The target is 4a-hydroxytetrahydrobiopterin dehydratase from Sulfobacillus.

Target sequence: MRLSQDKVVTELQHMPGWEWVSPGAIRKEFVFADFTGSVQFVGRTVHPANAMGHHPDIDIRYNRVLITLTTHDEGGVTAKDLELAQKLDLLE

Starting minibinder sequence: RAASARFRFSSDELTINLEAPRDEIEAMIDELIEVLPEQNGLALESIEFFPPPDGDTVRARLRLRPR

A model of the two together, with the target as the first chain:
């Protein structure tokens, strides 16, 4: 079920580095020492994402990994996006 | 110049859309296929290369599947 922007922004207060992106996504940039670190982080996301059946949009630029989460079928942010975001923070 | 890798997951496949400078793309592909399969039980299925839009960068698509 799609969450309101106000609900999402409230939850993001407890999720450092995650921000709302219009029209309905959350996004965080993770920074590593080098490209190897970025690739290793992305590799760690595969099993948790598969286990949830929910996957991030991932963009690596050298040592920086930009993660964007949205539920395409709902056209916005759902509880799955927030749950996956919290799991990804633990993989850093 | 700037390099990026964009990942797309499906139920039985991981697709990586890589855009990188011509002199970096092979090293970046090597790193992706060295790290990701070992961490995740994936095997490289294919690499496709695409004509560069401006000649300075090369585009490639890697497809990985569960072993």
């Amino acid at each position: 079920m799609r969450l309101s922007q106000d609900k999402v922004v409230t939850e993001l207060q407890h999720m450092p580095g995650w921000e709302w992106v219009s029209p309905g996504a959350i996004r965080k940039e993770f920074v590593f020492a080098d490209f190897t670190g970025s690739v290793q982080f992305v590799g760690r996301t595969v099993h948790p994402a598969n286990a949830m059946g929910h996957h991030p949009d991932i963009d690596i630029r050298y040592n920086r990994v930009l993660i964007t989460l949205t539920t395409h079928d709902e056209g916005g942010v759902t509880a799955k996006d927030l749950e996956l975001a919290q799991k990804l923070d633990l993989l850093e | 110049r700037a390099a990026s890798a964009r990942f797309r997951f499906s139920s039985d496949e991981l697709t990586i859309n890589l855009e990188a400078p011509r002199d970096e793309i092979e090293a970046m592909i090597d790193e992706l296929i060295e790290v990701l399969p070992e961490q995740n039980g994936l095997a490289l299925e294919s690499i496709e290369f695409f004509p560069p839009p401006d000649g300075d960068t090369v585009r490639a698509r890697l497809r990985l599947r569960p072993r």

Nothing here rests on measurement: every structure and every effect on binding is a computed prediction.

## Mutant 1: p.Asn40Glu

Asn40, in the binder's first helix, lies against the target's Gly43 and Val46 and hydrogen-bonds to the Gly43 backbone. On this prediction, p.Asn40Glu would make binding much weaker.

The mutant cannot be placed reliably on the target, so its contacts are unknown. Glutamate is longer and charged, and may be hard to accommodate beside a nonpolar patch. The starting design remains the incumbent, the best design so far.

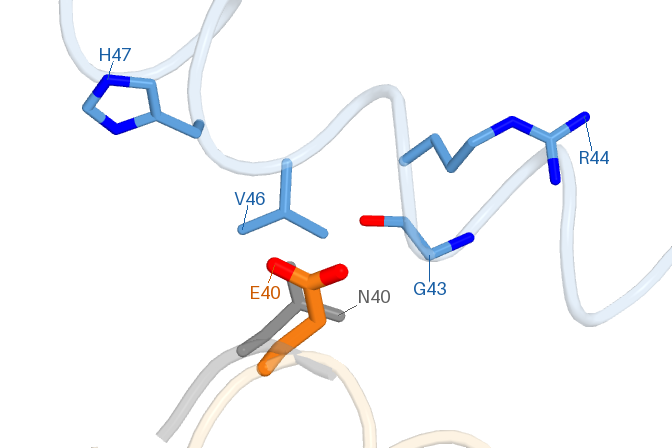
The p.Asn40Glu site, with the old side chain in gray, the new one in orange, and target residues Gly43, Arg44, Val46 and His47 in blue. The close-ups each come from a single predicted structure, whose polar contacts are dashed; the text goes by what most predictions agree on, which may be fewer bonds.

## Mutant 2: p.Gly41Ser

Gly41 sits in a binder loop and has no consistent contact with the target. The p.Gly41Ser variant probably binds more strongly, according to the model.

Serine makes no consistent contact either, so the interface does not explain the gain. One possibility is that replacing a flexible glycine steadies the loop. This mutant becomes the incumbent.

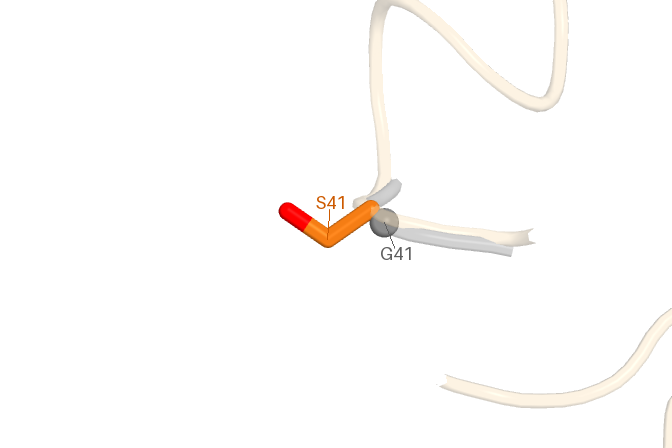
The p.Gly41Ser site, with no target residue near enough to be drawn.

## Mutant 3: p.Ser11Gln

Ser11, another binder loop residue, does not engage the target. Once p.Ser11Gln is introduced, the design is expected to bind neither more tightly nor more weakly.

Glutamine also finds no partner. Exchanging neutral polar side chains away from the interface plausibly changes little, and Ser11 stays.

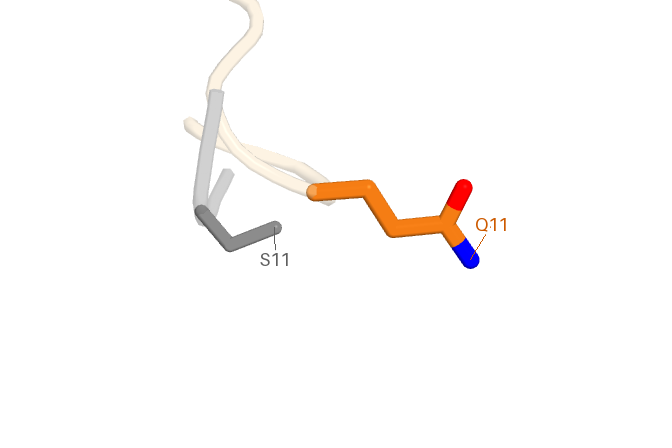
A close-up of p.Ser11Gln, with no target residue in range.

## Mutant 4: p.Asn40Ala

In the incumbent, Asn40 hydrogen-bonds to the backbone of the target's Gly43 and touches its Val46. Note that p.Asn40Ala improves predicted affinity for the target.

Alanine gives up the hydrogen bond but keeps the Val46 contact. Set beside the glutamate result, this suggests that the site prefers a small nonpolar group, which costs little to remove from water. Alanine also favors helices. Ala40 joins Ser41 in the incumbent.

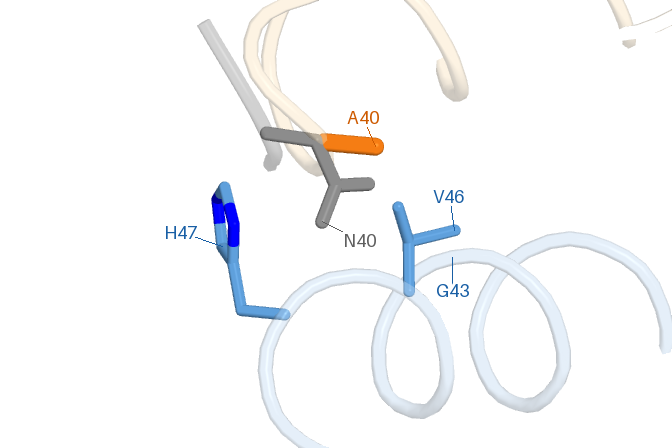
The p.Asn40Ala substitution beside target residues Gly43, Val46 and His47.

## Mutant 5: p.Glu24Ser

Glu24, in a binder loop, rests against the target's Tyr62 and forms a hydrogen bond with it. The prediction is that p.Glu24Ser would make binding far weaker.

Serine has no lasting contact with the target. It is probably too short to reach the tyrosine, leaving this end of the interface less supported. Glu24 is retained.

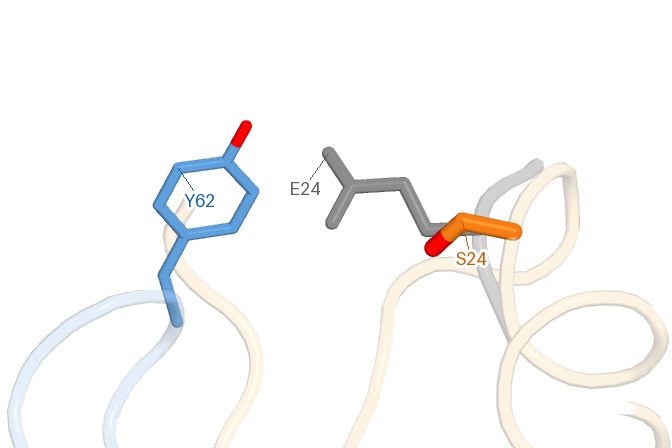
The p.Glu24Ser substitution and the target's Tyr62.

## Mutant 6: p.Ser11Gln

The binder now carries Ala40, and its Ser11 still lies clear of the target. In this background, the p.Ser11Gln variant is predicted to bind about as strongly as the incumbent.

The longer side chain again picks up no contact, and the substitution is not adopted.

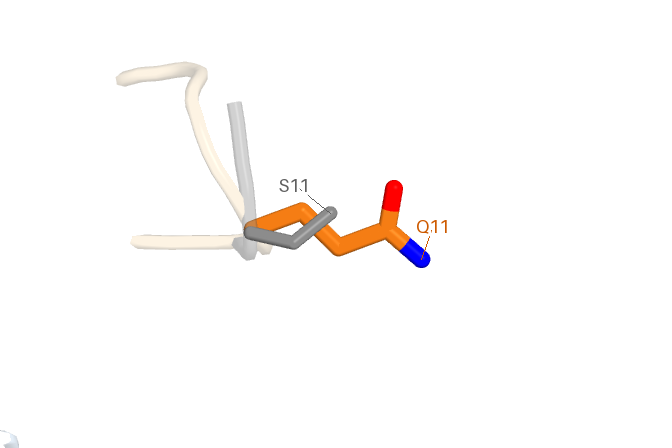
Binder position 11 with p.Ser11Gln, too far from the target for any of its residues to appear.

## Mutant 7: p.Met28Tyr and p.Val35Ile

Both positions are in the binder's first helix. Met28 leans on the target's Phe35, while the binder's Val35 meets the target's Val39 and Gln40. With p.Met28Tyr and p.Val35Ile introduced, the design becomes a tighter binder in the prediction.

Tyr28 touches both Phe35 and Tyr62 of the target, and Ile35 keeps the partners valine had. The binder's Ala3 trades its packing against Tyr62 for a backbone hydrogen bond to it and a contact with Phe35. Meanwhile, the binder's Arg6 comes away from the target's Asp59, and Glu24 loses its hydrogen bond to Tyr62, so that bond appears dispensable here.

An aromatic ring among aromatics and a slightly larger branched side chain could each improve the fit, but their effects cannot be separated. Both are carried forward.

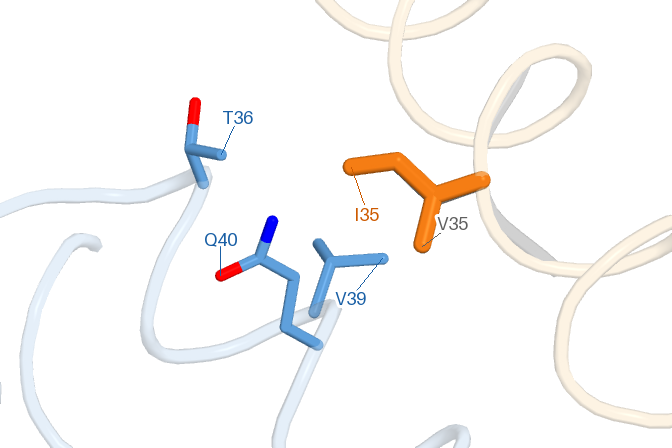
The p.Val35Ile substitution with target residues Thr36, Val39 and Gln40.

## Mutant 8: p.Ala3Gly and p.Arg6Ile

The binder's Ala3, in the opening loop, touches the target's Phe35 and shares a backbone hydrogen bond with its Tyr62. Arg6, in the binder's first strand, only grazes the target's Ile58 and Asp59. Together, p.Ala3Gly and p.Arg6Ile sharply weaken computed affinity.

Gly3 keeps the backbone bond but loses Phe35. Ile6 is as marginal as arginine was, and the binder's Ile35 gains a contact with the target's Thr36. The lost methyl group and a looser backbone could explain the drop, as could removing a positive charge near Asp59. Neither substitution is kept.

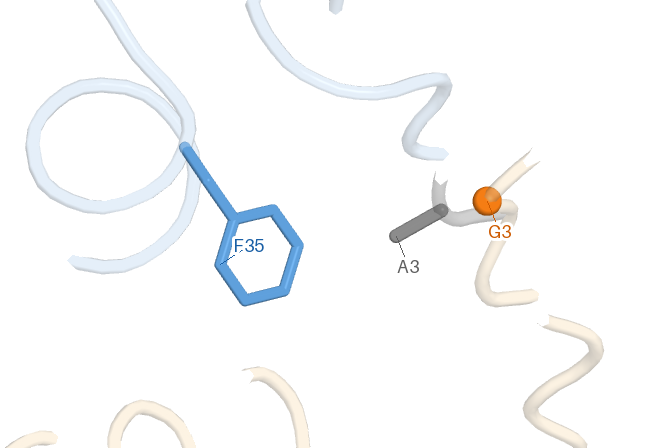
The p.Ala3Gly substitution next to the target's Phe35.

## Mutant 9: p.Gln39Glu

The binder's Gln39, in the first helix, lies against the target's Gln40 and Gly43 and hydrogen-bonds to that Gln40's backbone. On this prediction, p.Gln39Glu would weaken binding greatly.

Glu39 retains only the Gly43 contact, although the binder's Ile35 again reaches the target's Thr36. The two side chains have nearly the same shape, but glutamine's amide can donate a hydrogen bond to a backbone carbonyl, whereas a carboxylate cannot. That loss, with a charge now in the interface, is the likely cause. Gln39 stays.

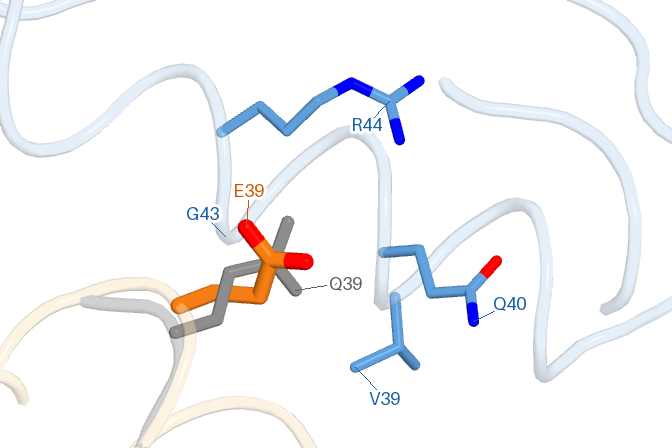
The p.Gln39Glu substitution among target residues Val39, Gln40, Gly43 and Arg44.

## Mutant 10: p.Arg8Asn and p.Phe9Gln

These are neighbors in the binder's first strand. Arg8 lies along the target's Asp57, forms salt bridges with Asp57 and Asp59, and hydrogen-bonds to the Ile58 backbone. Phe9 rests on the target's Val46 and His55. The modelled variant with p.Arg8Asn and p.Phe9Gln probably binds much less strongly.

Asn8 falls out of contact. Gln9 keeps phenylalanine's partners and adds hydrogen bonds to the target's Asn50, His55 and Val46 backbone. Elsewhere, the binder's Ser4 meets the target's Arg61, and Ala3 leaves Phe35. The new bonds apparently do not offset the lost salt bridges, the lost nonpolar ring, or both. The incumbent is unchanged.

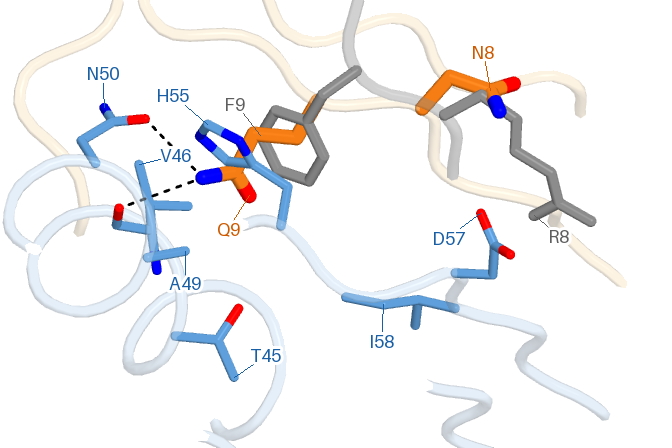
The p.Arg8Asn and p.Phe9Gln substitutions with target residues including Val46, Asn50, His55, Asp57 and Ile58.

## Mutant 11: p.Arg8Lys and p.Leu36Ala

The binder's Arg8 engages the target's Asp57, Asp59 and Ile58 backbone, and Leu36, in the binder's first helix, touches the target's Val39. Once p.Arg8Lys and p.Leu36Ala are introduced, the design is expected to be a far weaker binder.

No dependable bound arrangement emerges, so any explanation is tentative. Lysine preserves the charge but lacks arginine's broad, flat hydrogen-bonding group, and alanine may leave a gap beside Val39. Either could be responsible, and both are discarded.

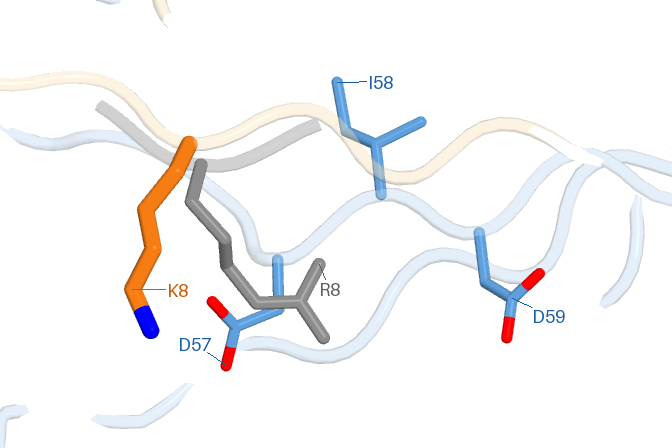
The p.Arg8Lys substitution near target residues Asp57, Ile58 and Asp59.

## Mutant 12: p.Ser11Gln

With Tyr28 and Ile35 in the binder, its Ser11 remains without a target partner. Here p.Ser11Gln leaves predicted affinity essentially as it is.

Glutamine stays out of contact too, so the changes in the helix seem to have no bearing on this loop. Serine is kept.

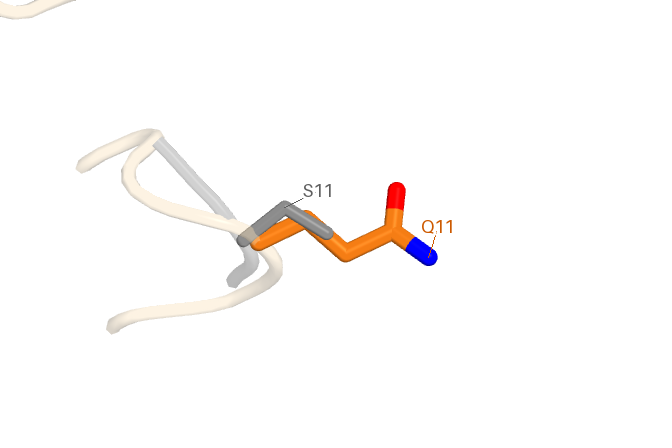
The binder's p.Ser11Gln substitution, with no target residue close by.

## Mutant 13: p.Ala3Val

The binder's Ala3 touches the target's Phe35 and makes a backbone hydrogen bond with its Tyr62. By this prediction, p.Ala3Val would make binding stronger.

Val3 preserves the bond and packs against both aromatic residues, while the binder's Tyr28 gives up its contact with Tyr62. The branched side chain probably fills the space by the rings better than a methyl group does. This fits the poor showing of Gly3, though glycine was tested only in a pair. Val3 enters the incumbent.

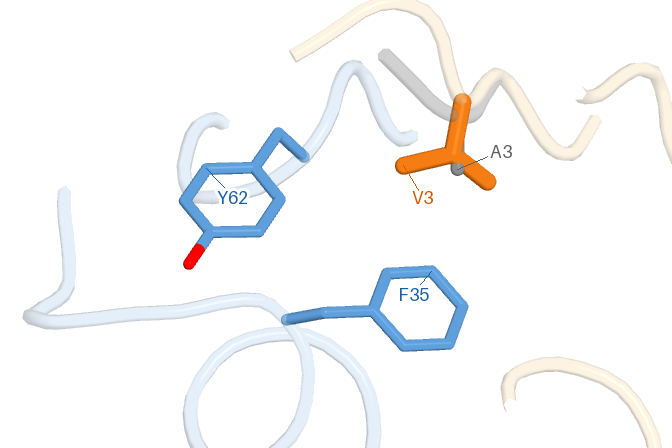
The p.Ala3Val substitution with the target's Phe35 and Tyr62.

## Mutant 14: p.Arg1Leu and p.Phe7Met

Arg1, at the binder's amino terminus, lies against the target's Tyr62. Phe7, in the first strand, sits on the target's Val42, Ile58 and Ile60, with a backbone hydrogen bond to Ile58. The variant with p.Arg1Leu and p.Phe7Met is predicted to bind far less strongly.

Leu1 loses touch with the target. Met7 keeps the backbone bond and the Val42 and Ile60 contacts but no longer packs against Ile58, while the binder's Arg6 regains the target's Asp59. A flexible methionine may fill this hydrophobic site less well than a ring, though the lost Tyr62 contact could matter too. Neither change is adopted.

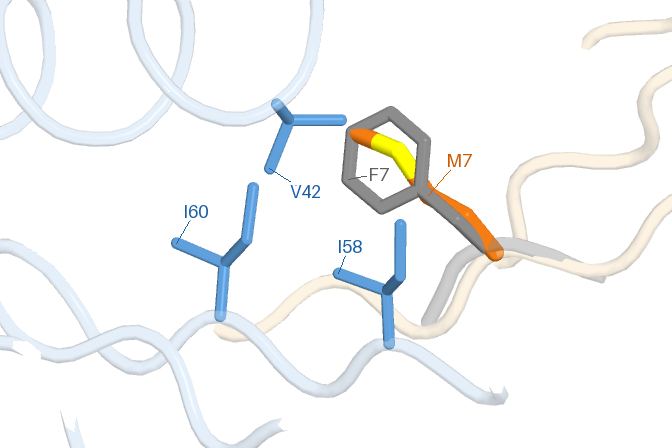
The p.Phe7Met substitution against target residues Val42, Ile58 and Ile60.

## Mutant 15: p.Phe9Leu and p.Ala43Glu

The binder's Phe9 now contacts the target's Val46, His55 and Ile58. Ala43, in the binder's third strand, is away from the interface. With p.Phe9Leu and p.Ala43Glu in place, computed binding is neither appreciably tighter nor weaker.

Leu9 holds Val46 and His55 but loses Ile58, and Glu43 does not engage the target. Unless the two effects cancel, position 9 seems to accept a sizeable nonpolar side chain without a ring. The incumbent stands.

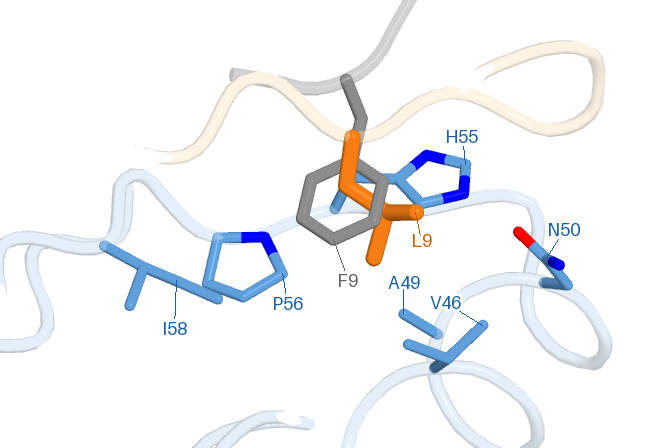
The p.Phe9Leu substitution with target residues including Val46, His55 and Ile58.

## Mutant 16: p.Ala5Tyr

Ala5, in the binder's first strand, pairs with the target's Ile60 through a backbone hydrogen bond. Note that p.Ala5Tyr greatly weakens predicted affinity.

Tyr5 packs against the target's Phe35 and Ile60, but the backbone bond disappears. The binder's Val3 also loses its Phe35 contact and its backbone bond to Tyr62. The bulky ring probably wedges the strands apart, gaining side-chain contact at the expense of their pairing. Ala5 is retained.

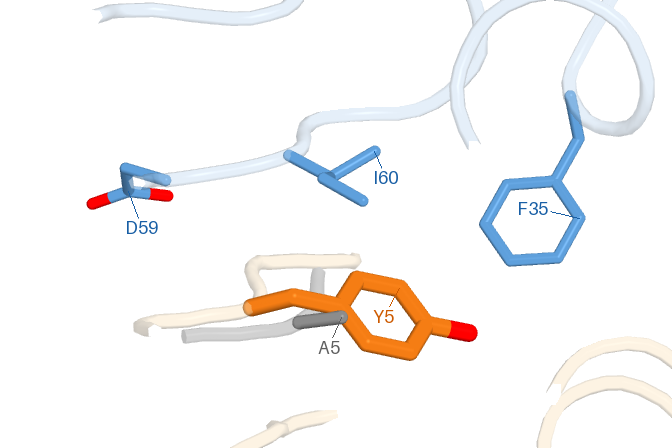
The p.Ala5Tyr substitution beside target residues Phe35, Asp59 and Ile60.

## Mutant 17: p.Ser11Gln

In the incumbent bearing Val3, the binder's Ser11 is still out of contact. On this prediction, p.Ser11Gln would make no real difference to binding.

Glutamine once more finds nothing on the target to hold, which suggests that the two residues are interchangeable here. Ser11 remains.

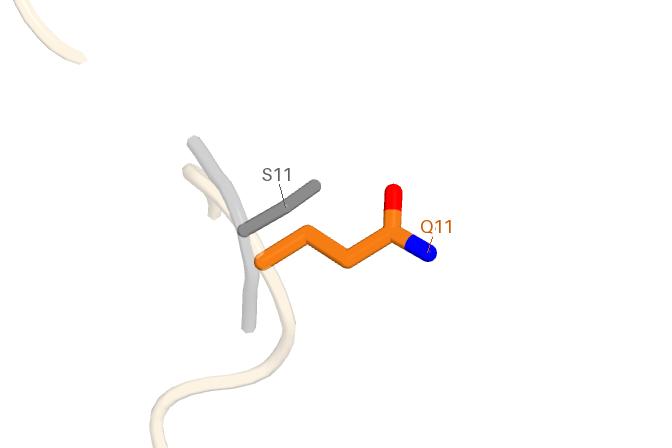
A view of p.Ser11Gln, with no target residue within drawing distance.

## Mutant 18: p.Leu36Met

Leu36, in the binder's first helix, touches the target's Val39. The p.Leu36Met variant probably binds about as strongly, as modelled.

Met36 keeps that contact and extends to the target's Gly43. The two side chains are similar in size and both nonpolar, and the extra reach apparently adds little. Leu36 stays.

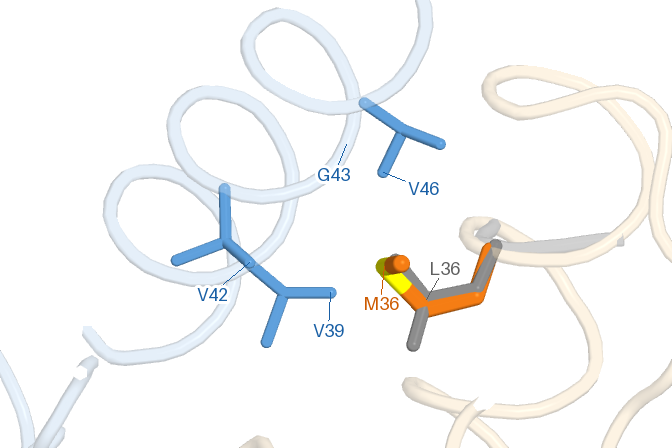
The p.Leu36Met substitution near target residues Val39, Val42, Gly43 and Val46.

## The best design and what the target wants

The best design overall is mutant 13, which carries p.Ala3Val, p.Met28Tyr, p.Val35Ile, p.Asn40Ala and p.Gly41Ser. It is predicted to bind far better than the starting design, and its interface is modelled with confidence.

Final sequence: RAVSARFRFSSDELTINLEAPRDEIEAYIDELIEILPEQASLALESIEFFPPPDGDTVRARLRLRPR

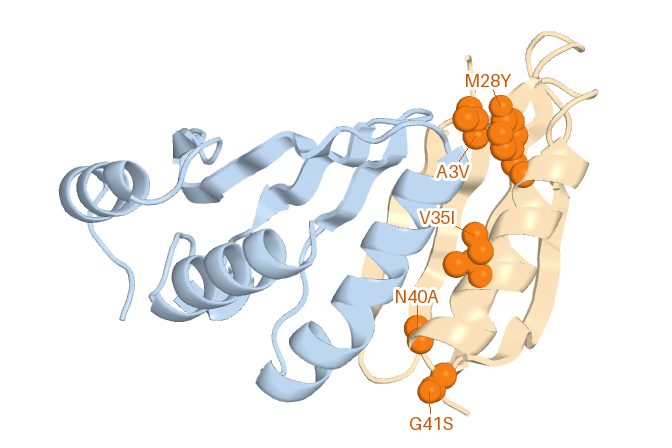
The whole final complex, with the target in pale blue, the binder in pale orange, and side chains that differ from the start as orange spheres.

The predictions favor a binder that pairs a strand with the target's strand and lays a helix against the target's helix. Backbone hydrogen bonds from binder positions 3, 5 and 7 to the target's Tyr62, Ile60 and Ile58 set the pairing. Position 3 does best with valine against Phe35 and Tyr62, and position 5 with a small residue. The favored designs also keep Phe7 on the target's hydrophobic patch, Arg8 facing Asp57 and Asp59, a large nonpolar residue at position 9, and Arg1 on Tyr62, although these were altered only in pairs.

In the binder's helix, the predictions favor Tyr28 together with Ile35, leucine or methionine at position 36, a hydrogen-bond-donating glutamine at 39, and alanine at 40. The binder's Glu31 and Leu32, never varied, also contact the target's helix. Away from the interface, serine is preferred to glycine at binder position 41.

The changes to avoid, on these predictions, are glutamate at binder position 39 or 40, a bulky ring at position 5, and shortening Glu24 to serine. Added contacts appear to help only when they leave the strand pairing and the neighboring packing intact.